# A helical minibinder on a CRISPR-associated protein

The surface covered by the binder combines helices, strands and loops of a CRISPR-associated protein (Cas_Cas02710) from an unclassified Pelotomaculum. The strands present mostly nonpolar side chains, the helices mix aromatic rings with polar and charged groups, and one loop carries a run of aspartates and arginines. A minibinder of 74 residues meets this surface with its second and third helices and the loop leading into the second.

Target sequence: MNNDQIAQKSVTLLSPLGLSPGLLYSALMTIKPQRLVLLTSAEGEHSLAEIIRRADYRGPVEVVRVDDPFNCFNQAGQKVDEVLDLIGRGPCVVNITGGTTALQFIIQRAGSALENRGVQVHYAALIDRRDVQAQKDDPWVVGELVRVM

Starting binder: MVAEIIKRLMEKLWEEAKEYKKENGDDSSESFFTFLRIFFFLLARKNFKKFSEEELEKLFRAYDKLREKFLREY

Predicted structure:
Amino acid sequence: MNNDQIAQKSVTLLSPLGLSPGLLYSALMTIKPQRLVLLTSAEGEHSLAEIIRRADYRGPVEVVRVDDPFNCFNQAGQKVDEVLDLIGRGPCVVNITGGTTALQFIIQRAGSALENRGVQVHYAALIDRRDVQAQKDDPWVVGELVRVM
Amino acid sequence: MVAEIIKRLMEKLWEEAKEYKKENGDDSSESFFTFLRIFFFLLARKNFKKFSEEELEKLFRAYDKLREKFLREY
Repeated sequence: MNNDQIAQKSVTLLSPLGLSPGLLYSALMTIKPQRLVLLTSAEGEHSLAEIIRRADYRGPVEVVRVDDPFNCFNQAGQKVDEVLDLIGRGPCVVNITGGTTALQFIIQRAGSALENRGVQVHYAALIDRRDVQAQKDDPWVVGELVRVM
Repeated sequence: MVAEIIKRLMEKLWEEAKEYKKENGDDSSESFFTFLRIFFFLLARKNFKKFSEEELEKLFRAYDKLREKFLREY
């Protein structure tokens, strides 16, 4: 499935949300999912409302929270189960960029588990080539969507 | 056995990261770390079925250490 087909399908986006809002913003703008499932911390969630507004995203949002996004490896089993319950069996795009390594551990395990259930899963990366300061000054610039698998 | 596999994967990822920096002149750290994460995803995925949950966690923690090493050195 190419990028155009991803944007045209009824798809769930599974994504981390860390402290940098731009990658999720770009994911929403390029993928245009019908449903959003997020893995984030209370601190990361602070930017969610603005991201939703800036992207003009109007679909459902489900939030799976972790306590310590830098060291939440021991929560992974529980959080993977929560993600799977929320997503069900519809096609899914998994954002392998953004968040901490620990959030990605959970995200990528969830993607693998969905595949094992027979769910159609695609893995995508969002790239912002601007330096860190430019991204901080204006996170609302649409980056590049790369289909990884 | 798994520790040796993880070591080889990190050495390969380290070499790929060095090649990337060389080819791209190291002018965008955010782009570099995104490509590093993509390369890691591709390597790790090959081992998802072979590794237990604990072994996968060790792999991700090893990647995190490698990433921190790059941040300190560059």

Every structure and every effect on binding described here comes from computation, not experiment. Each variant is made from the best design so far and compared with it, and all mutations are in the binder.

## I38→V/F48→Y/E57→K/F60→M

Modelling places I38→V/F48→Y/E57→K/F60→M far below the starting design. The shorter V38 loses target A125, and Y48 gains a hydrogen bond to target Q108 but leaves S112. K57 trades target F105 for a hydrogen bond to N74, while M60 reaches target F73 instead of Q108. Poorer packing across both helices is a plausible cause, though no single mutation can be blamed.

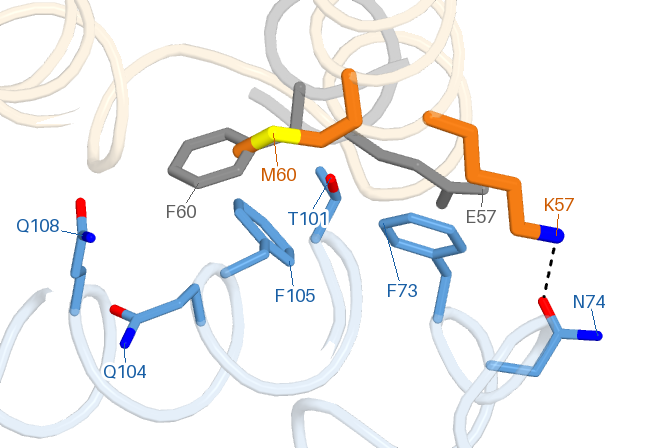
F60→M and E57→K, with old side chains in gray, new ones in orange, and target residues including F73, N74, F105 and Q108 in blue. These views use one predicted model apiece and draw its polar contacts as dashes; only those that persist from model to model count as bonds in the text.

## I38→P/R61→E

The pair I38→P/R61→E is predicted to underperform the starting design by a wide margin. Originally I38 rests on target A125 and V148, and R61 lies against target F73 while hydrogen-bonding to N71. The variant has no reliable placement. Proline lacks the amide hydrogen a helix needs and may distort helix 2, although the charge reversal could also contribute.

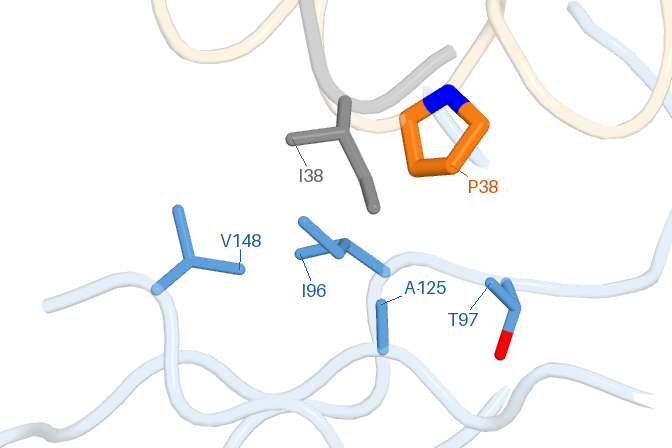
I38→P beside target I96, T97, A125 and V148.

## E30→T/R37→Y/E57→D/D64→N

E30→T/R37→Y/E57→D/D64→N is strongly unfavorable for predicted binding. Y37 lies against target I96 and Q104 in place of arginine's hydrogen bond to the G98 backbone. The shorter T30 and D57 only graze the target, where the glutamates meet D131 and V132, and F73 and F105, respectively. N64 still touches target T101 but loses its hydrogen bond. Several small losses probably add up.

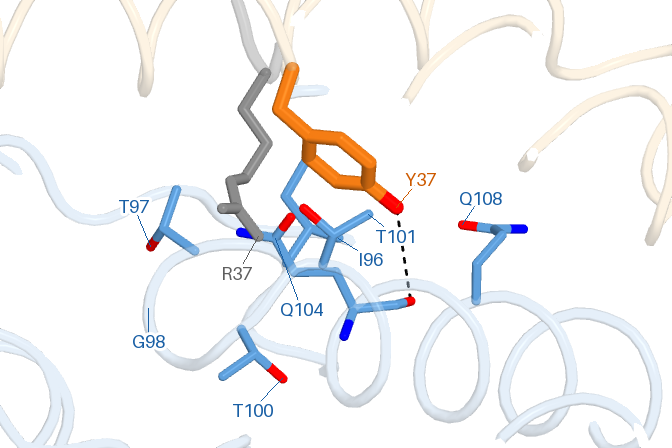
R37→Y among target I96, G98, Q104 and Q108.

## F60→T

With F60→T, interaction with the target is expected to be much weaker. The phenylalanine ring spans target T101, F105 and Q108. Threonine keeps T101 and touches F73 but loses the other two, and binder F41 slips off target I96 and V148. This lone mutation suggests that a small polar side chain cannot replace the broad face of the ring.

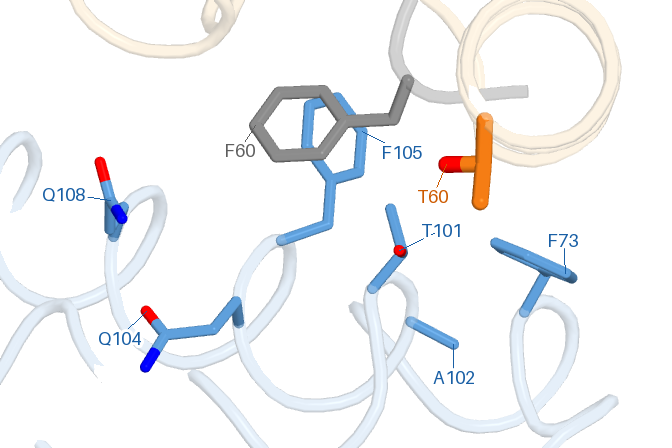
F60→T with target F73, T101, F105 and Q108.

## R37→L/E53→Q/E57→F/F60→K

The calculation puts R37→L/E53→Q/E57→F/F60→K far behind the starting design. No dependable complex emerges, so only the old contacts offer clues. Leucine cannot make R37's hydrogen bond to target G98, glutamine cannot keep E53's salt bridge to target R109, and lysine brings a charge where F60 meets target F105. Losing that ring is a likely contributor.

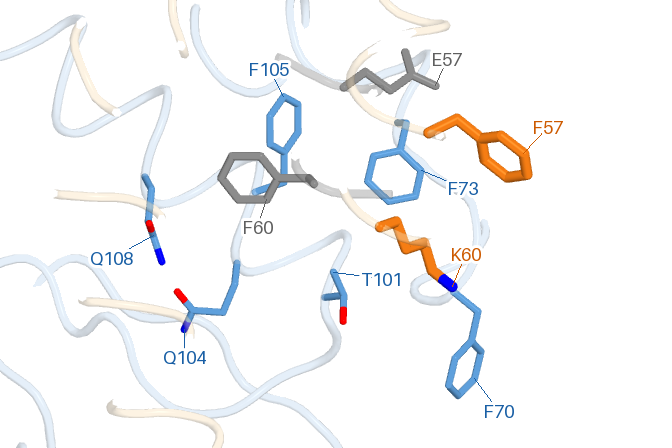
F60→K and E57→F near target F73, T101, F105 and Q108.

## S31→G/K49→R

S31→G/K49→R roughly matches the starting design in predicted binding and is not kept. S31 only brushes target I127 and R129, so glycine has little to lose. R49 turns a glancing contact with target N116 into a hydrogen bond without evident benefit, perhaps because water satisfies these polar groups about as well.

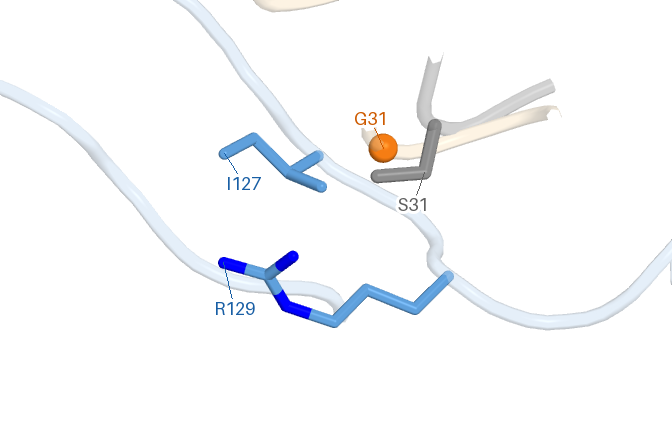
S31→G next to target I127 and R129.

## T34→V

T34→V is favorable for predicted binding and gives the new best design so far. Both side chains sit against target I127 and have nearly the same shape, but valine has a methyl in place of the hydroxyl, which probably suits this nonpolar neighbor better. Elsewhere, binder S31 gains a hydrogen bond to target R129, and binder L56 meets target F105.

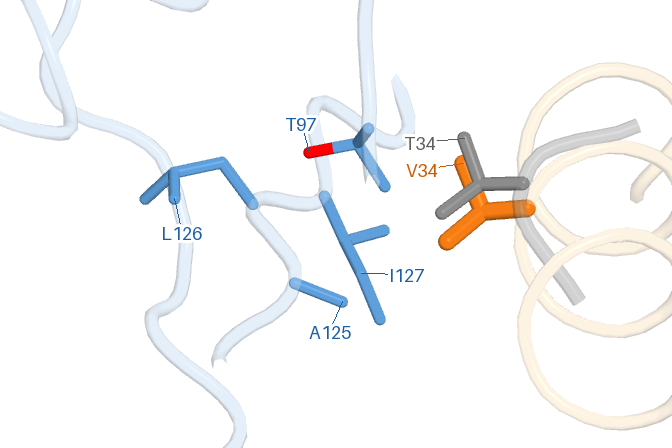
T34→V with target T97, A125, L126 and I127.

## E30→W/V34→F/F41→R/F60→L

Under E30→W/V34→F/F41→R/F60→L, the modelled interaction is heavily disfavored. The binder's position becomes uncertain, leaving no new contacts to trust. F41 normally nestles among target I96, Q108, Y123, V148 and M149, a largely nonpolar site where burying arginine should be costly. Bulkier residues facing target D131 and I127, and the loss of the F60 ring, may compound the problem.

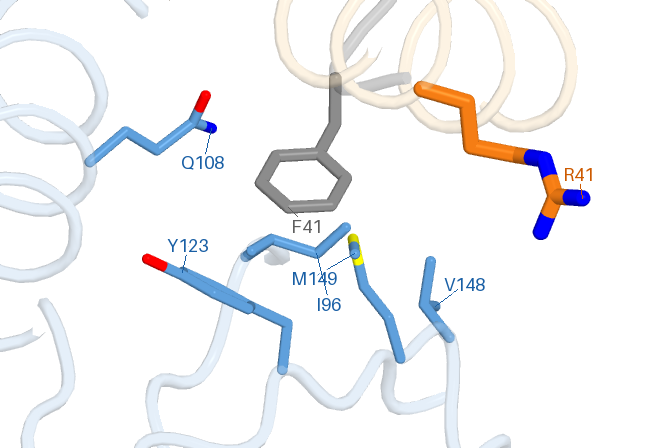
F41→R, with the variant laid onto the earlier design's pose, among target I96, Y123, V148 and M149.

## E30→S/F48→M

Computation ranks E30→S/F48→M above the best design so far, and both mutations are carried forward. E30 lies against target D131, a like charge, whereas S30 hydrogen-bonds to target Q135 and the R130 backbone. M48 preserves the contacts with target Q108, R109 and S112, and binder R37 gains hydrogen bonds to target Q104 and the I96 backbone. Relief of repulsion is a reasonable explanation, but the two mutations are not tested separately.

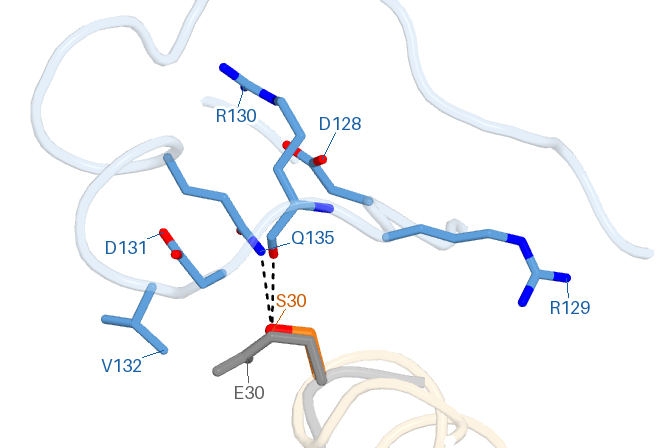
E30→S beside target R130, D131, V132 and Q135.

## R37→D

R37→D performs about as well as the best design so far in the model and is not adopted. Aspartate gives up the hydrogen bonds to target I96 and Q104 and scarcely reaches I96, while binder V34 picks up target T97. The contacts do not explain why so large a change costs so little.

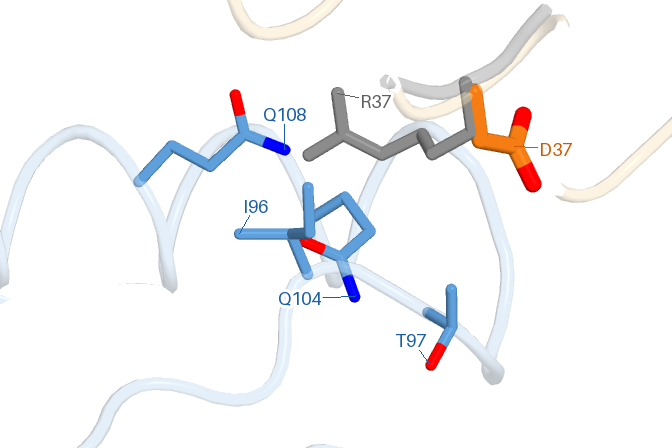
R37→D with target I96, T97, Q104 and Q108.

## D27→F/S31→V/F41→Y/Y63→R

D27→F/S31→V/F41→Y/Y63→R is computed to be very unfavorable for binding. F27 forfeits a salt bridge to target R129, although V31 now leans on that residue, and R63 largely withdraws from target T101. Y41 keeps the ring's neighbors but loses a backbone hydrogen bond to target Q108. The missing salt bridge and a hydroxyl in nonpolar surroundings are both possible causes.

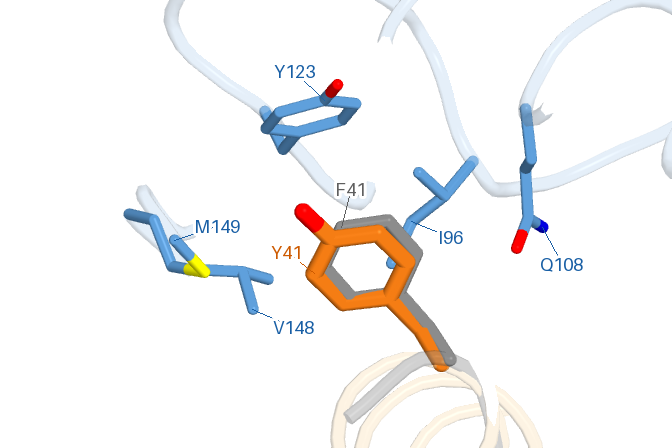
F41→Y among target I96, Q108, Y123, V148 and M149.

## S28→T/S31→V/L42→F/R45→K

With S28→T/S31→V/L42→F/R45→K, binding is predicted to improve, making this the best design so far. T28 retains the hydrogen bond to the target R129 backbone and adds contact with R130 and D131. V31 settles against target R129, which serine only skims. F42 still meets target V148, and K45 preserves the salt bridge to target E115. Closer packing along the target's charged loop may explain the gain, though the credit belongs to the whole set.

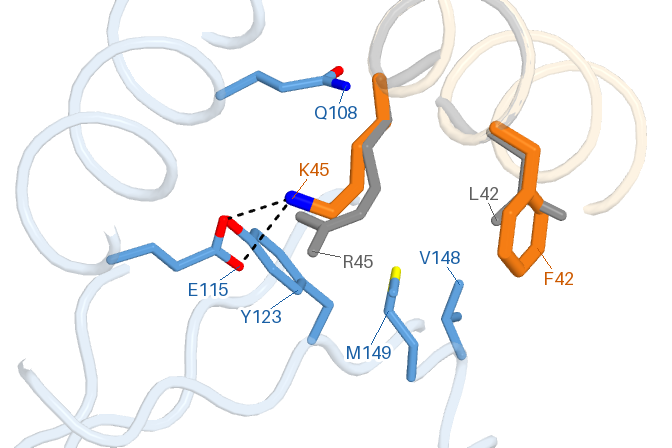
R45→K and L42→F near target E115, Y123, V148 and M149.

## I38→L/F60→Y/R61→E/R67→Q

The prediction for I38→L/F60→Y/R61→E/R67→Q falls far below the best design so far. L38 shifts from target A125 to I96, while binder R37 loses I96 and binder F35 leaves target I127. Y60 keeps the ring's contacts and adds a hydrogen bond to target Q108, and positions 61 and 67 keep their partners. Disturbed packing along helix 2 may outweigh the new bond.

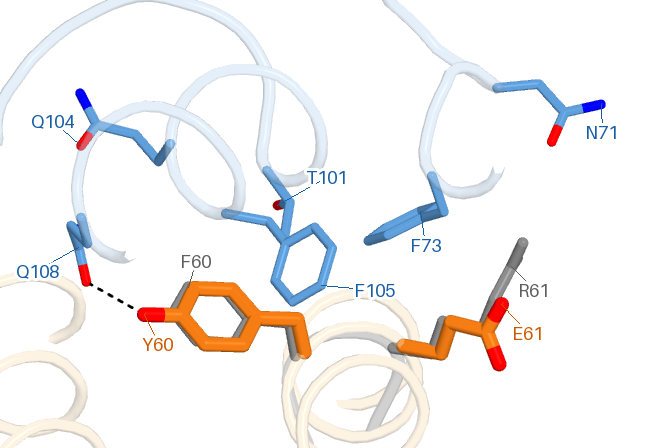
F60→Y and R61→E with target N71, F73, T101, F105 and Q108.

## V34→I

V34→I trails the best design so far by a large computed margin. Valine fits against target T97 and I127, but isoleucine holds no stable contact. The binder shifts, and its T28 loses target R129, R130 and D131. Since isoleucine is just one carbon larger, the site appears to have a strict size limit, consistent with the earlier variant containing F34.

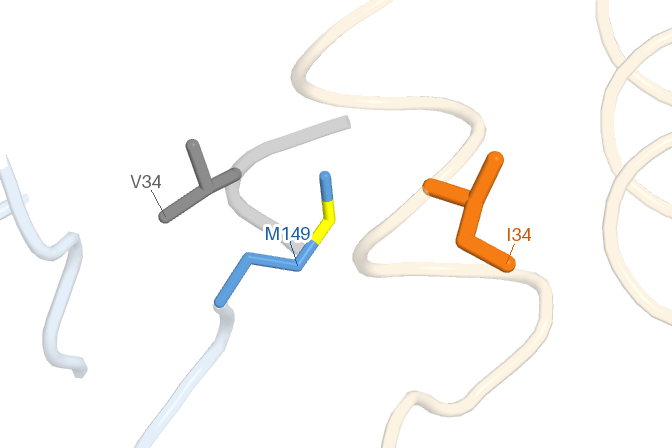
V34→I, with the old binder laid onto the new pose and target M149 drawn.

## D26→G

D26→G is unfavorable for modelled binding. Aspartate has no lasting contact with the target, and glycine hardly reaches R129, yet the surroundings rearrange. Binder Y20 and N24 engage target R129, while T28 loses its hold on target R129 through D131. Glycine's flexibility may let the binder loop adopt a less useful shape.

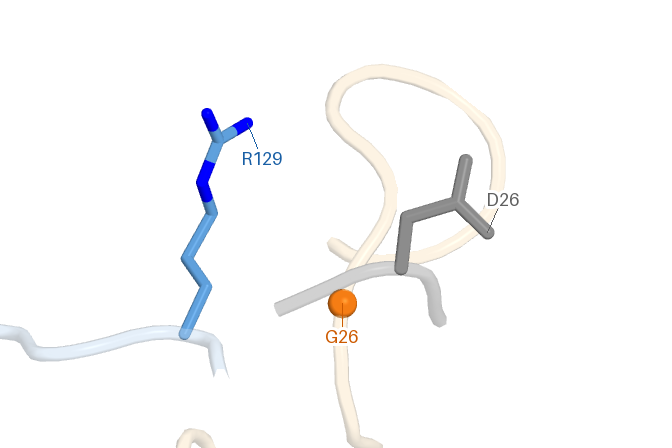
D26→G near target R129, with the old binder laid onto the new pose.

## D27→R/F41→L/M48→F/R61→K

Under D27→R/F41→L/M48→F/R61→K, the interaction is expected to suffer greatly. The model finds no convincing arrangement of the two proteins. Leucine may underfill the F41 site among target I96, Y123, V148 and M149, and R27 would put a positive charge near target R129. Neither explanation is isolated here.

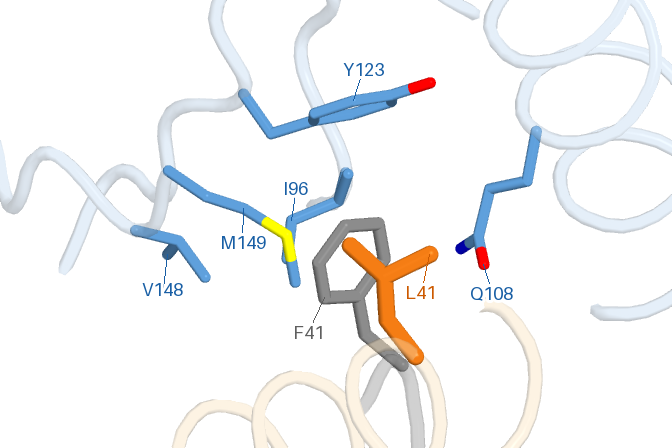
F41→L with target I96, Q108, Y123, V148 and M149.

## R61→K

Modelling places R61→K level with the best design so far, and arginine stays. Both side chains lie against target F73, presumably through their hydrocarbon stems. This tolerance suggests that the preceding variant's decline depends on its other mutations.

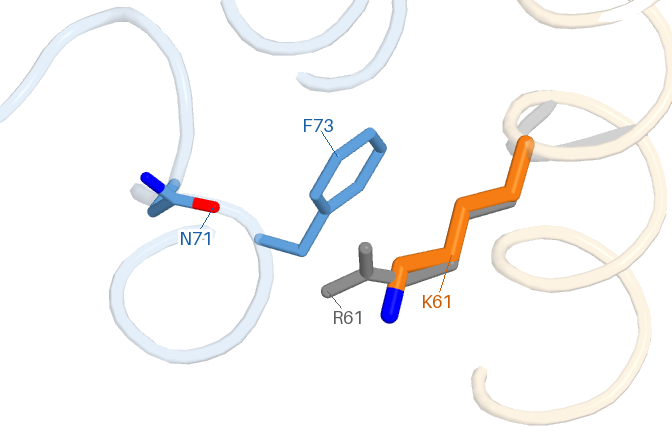
R61→K beside target N71 and F73.

## R37→K/E57→R/Y63→F/R67→L

R37→K/E57→R/Y63→F/R67→L is predicted to underperform the best design so far. K37 loses the hydrogen bonds to target I96, Q104 and Q108, while R57 keeps target F73 and F105. F63 loosens against target T101, and L67 loses an already faint contact there. Because R37→D is tolerated in an earlier design, the lost hydrogen bonds need not be the cause, and weaker coverage of T101 may contribute.

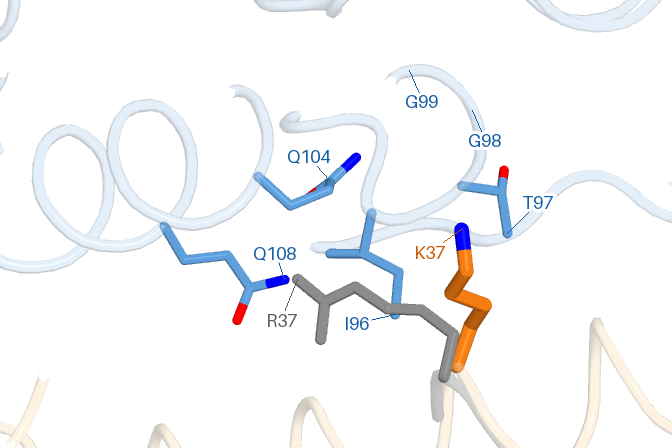
R37→K among target I96, G98, Q104 and Q108.

## K45→R

K45→R is essentially neutral for predicted binding, so lysine remains. Either residue forms a salt bridge with target E115 and rests on M149. This reversal suggests that the earlier gain from S28→T/S31→V/L42→F/R45→K owes little to position 45.

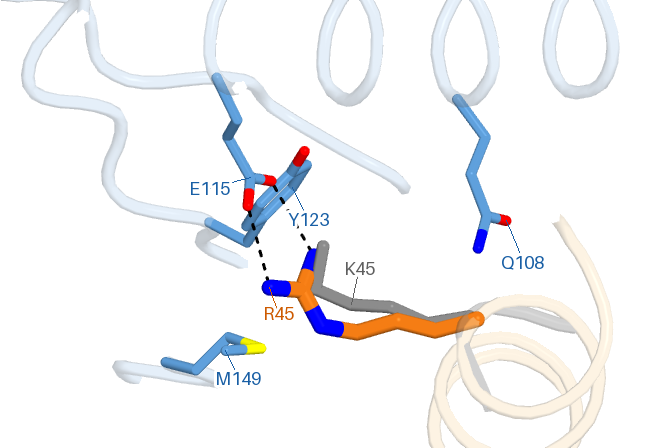
K45→R with target Q108, E115, Y123 and M149.

## S28→T/E30→S/S31→V/T34→V/L42→F/R45→K/F48→M

The best design overall combines T34→V, E30→S/F48→M and S28→T/S31→V/L42→F/R45→K. It is predicted to bind far better than the starting design, and its interface is modelled with confidence.

Final binder: MVAEIIKRLMEKLWEEAKEYKKENGDDTSSVFFVFLRIFFFFLAKKNMKKFSEEELEKLFRAYDKLREKFLREY

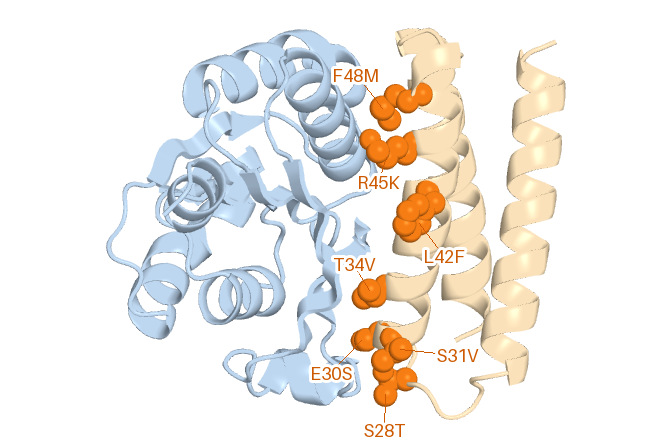
The final complex, with the target in pale blue, the binder in pale orange, and side chains that differ from the start as orange spheres.

## What this target asks of a binder

The predictions favor a closely fitted nonpolar center. Binder F60 covers target T101, F105 and Q108, and V34 fits against target T97 and I127. Single mutations support both choices: phenylalanine over threonine at 60, and valine over either the more polar threonine or the larger isoleucine at 34. Binder F41 sits among target I96, Y123, V148 and M149, with I38 alongside on target A125 and V148. Every variant altering either fares much worse, though always with other mutations present.

Around this center, the predictions favor compact side chains facing the target's charged loop, namely T28, S30 and V31, each introduced as part of a set. Lysine and arginine serve equally at 45, opposite target E115, and at 61, against target F73. The best design also keeps E53 paired with target R109, and Y63 and D64 on target T101. Binder R37 appears less essential than its hydrogen bonds suggest.

The modelled results argue against extra bulk at 34, a small polar residue at 60 and glycine at loop position 26. Less directly, they discourage proline in helix 2 and charges in place of F41 or F60. An added hydrogen bond does not by itself ensure a predicted gain, particularly when the nonpolar packing is disturbed.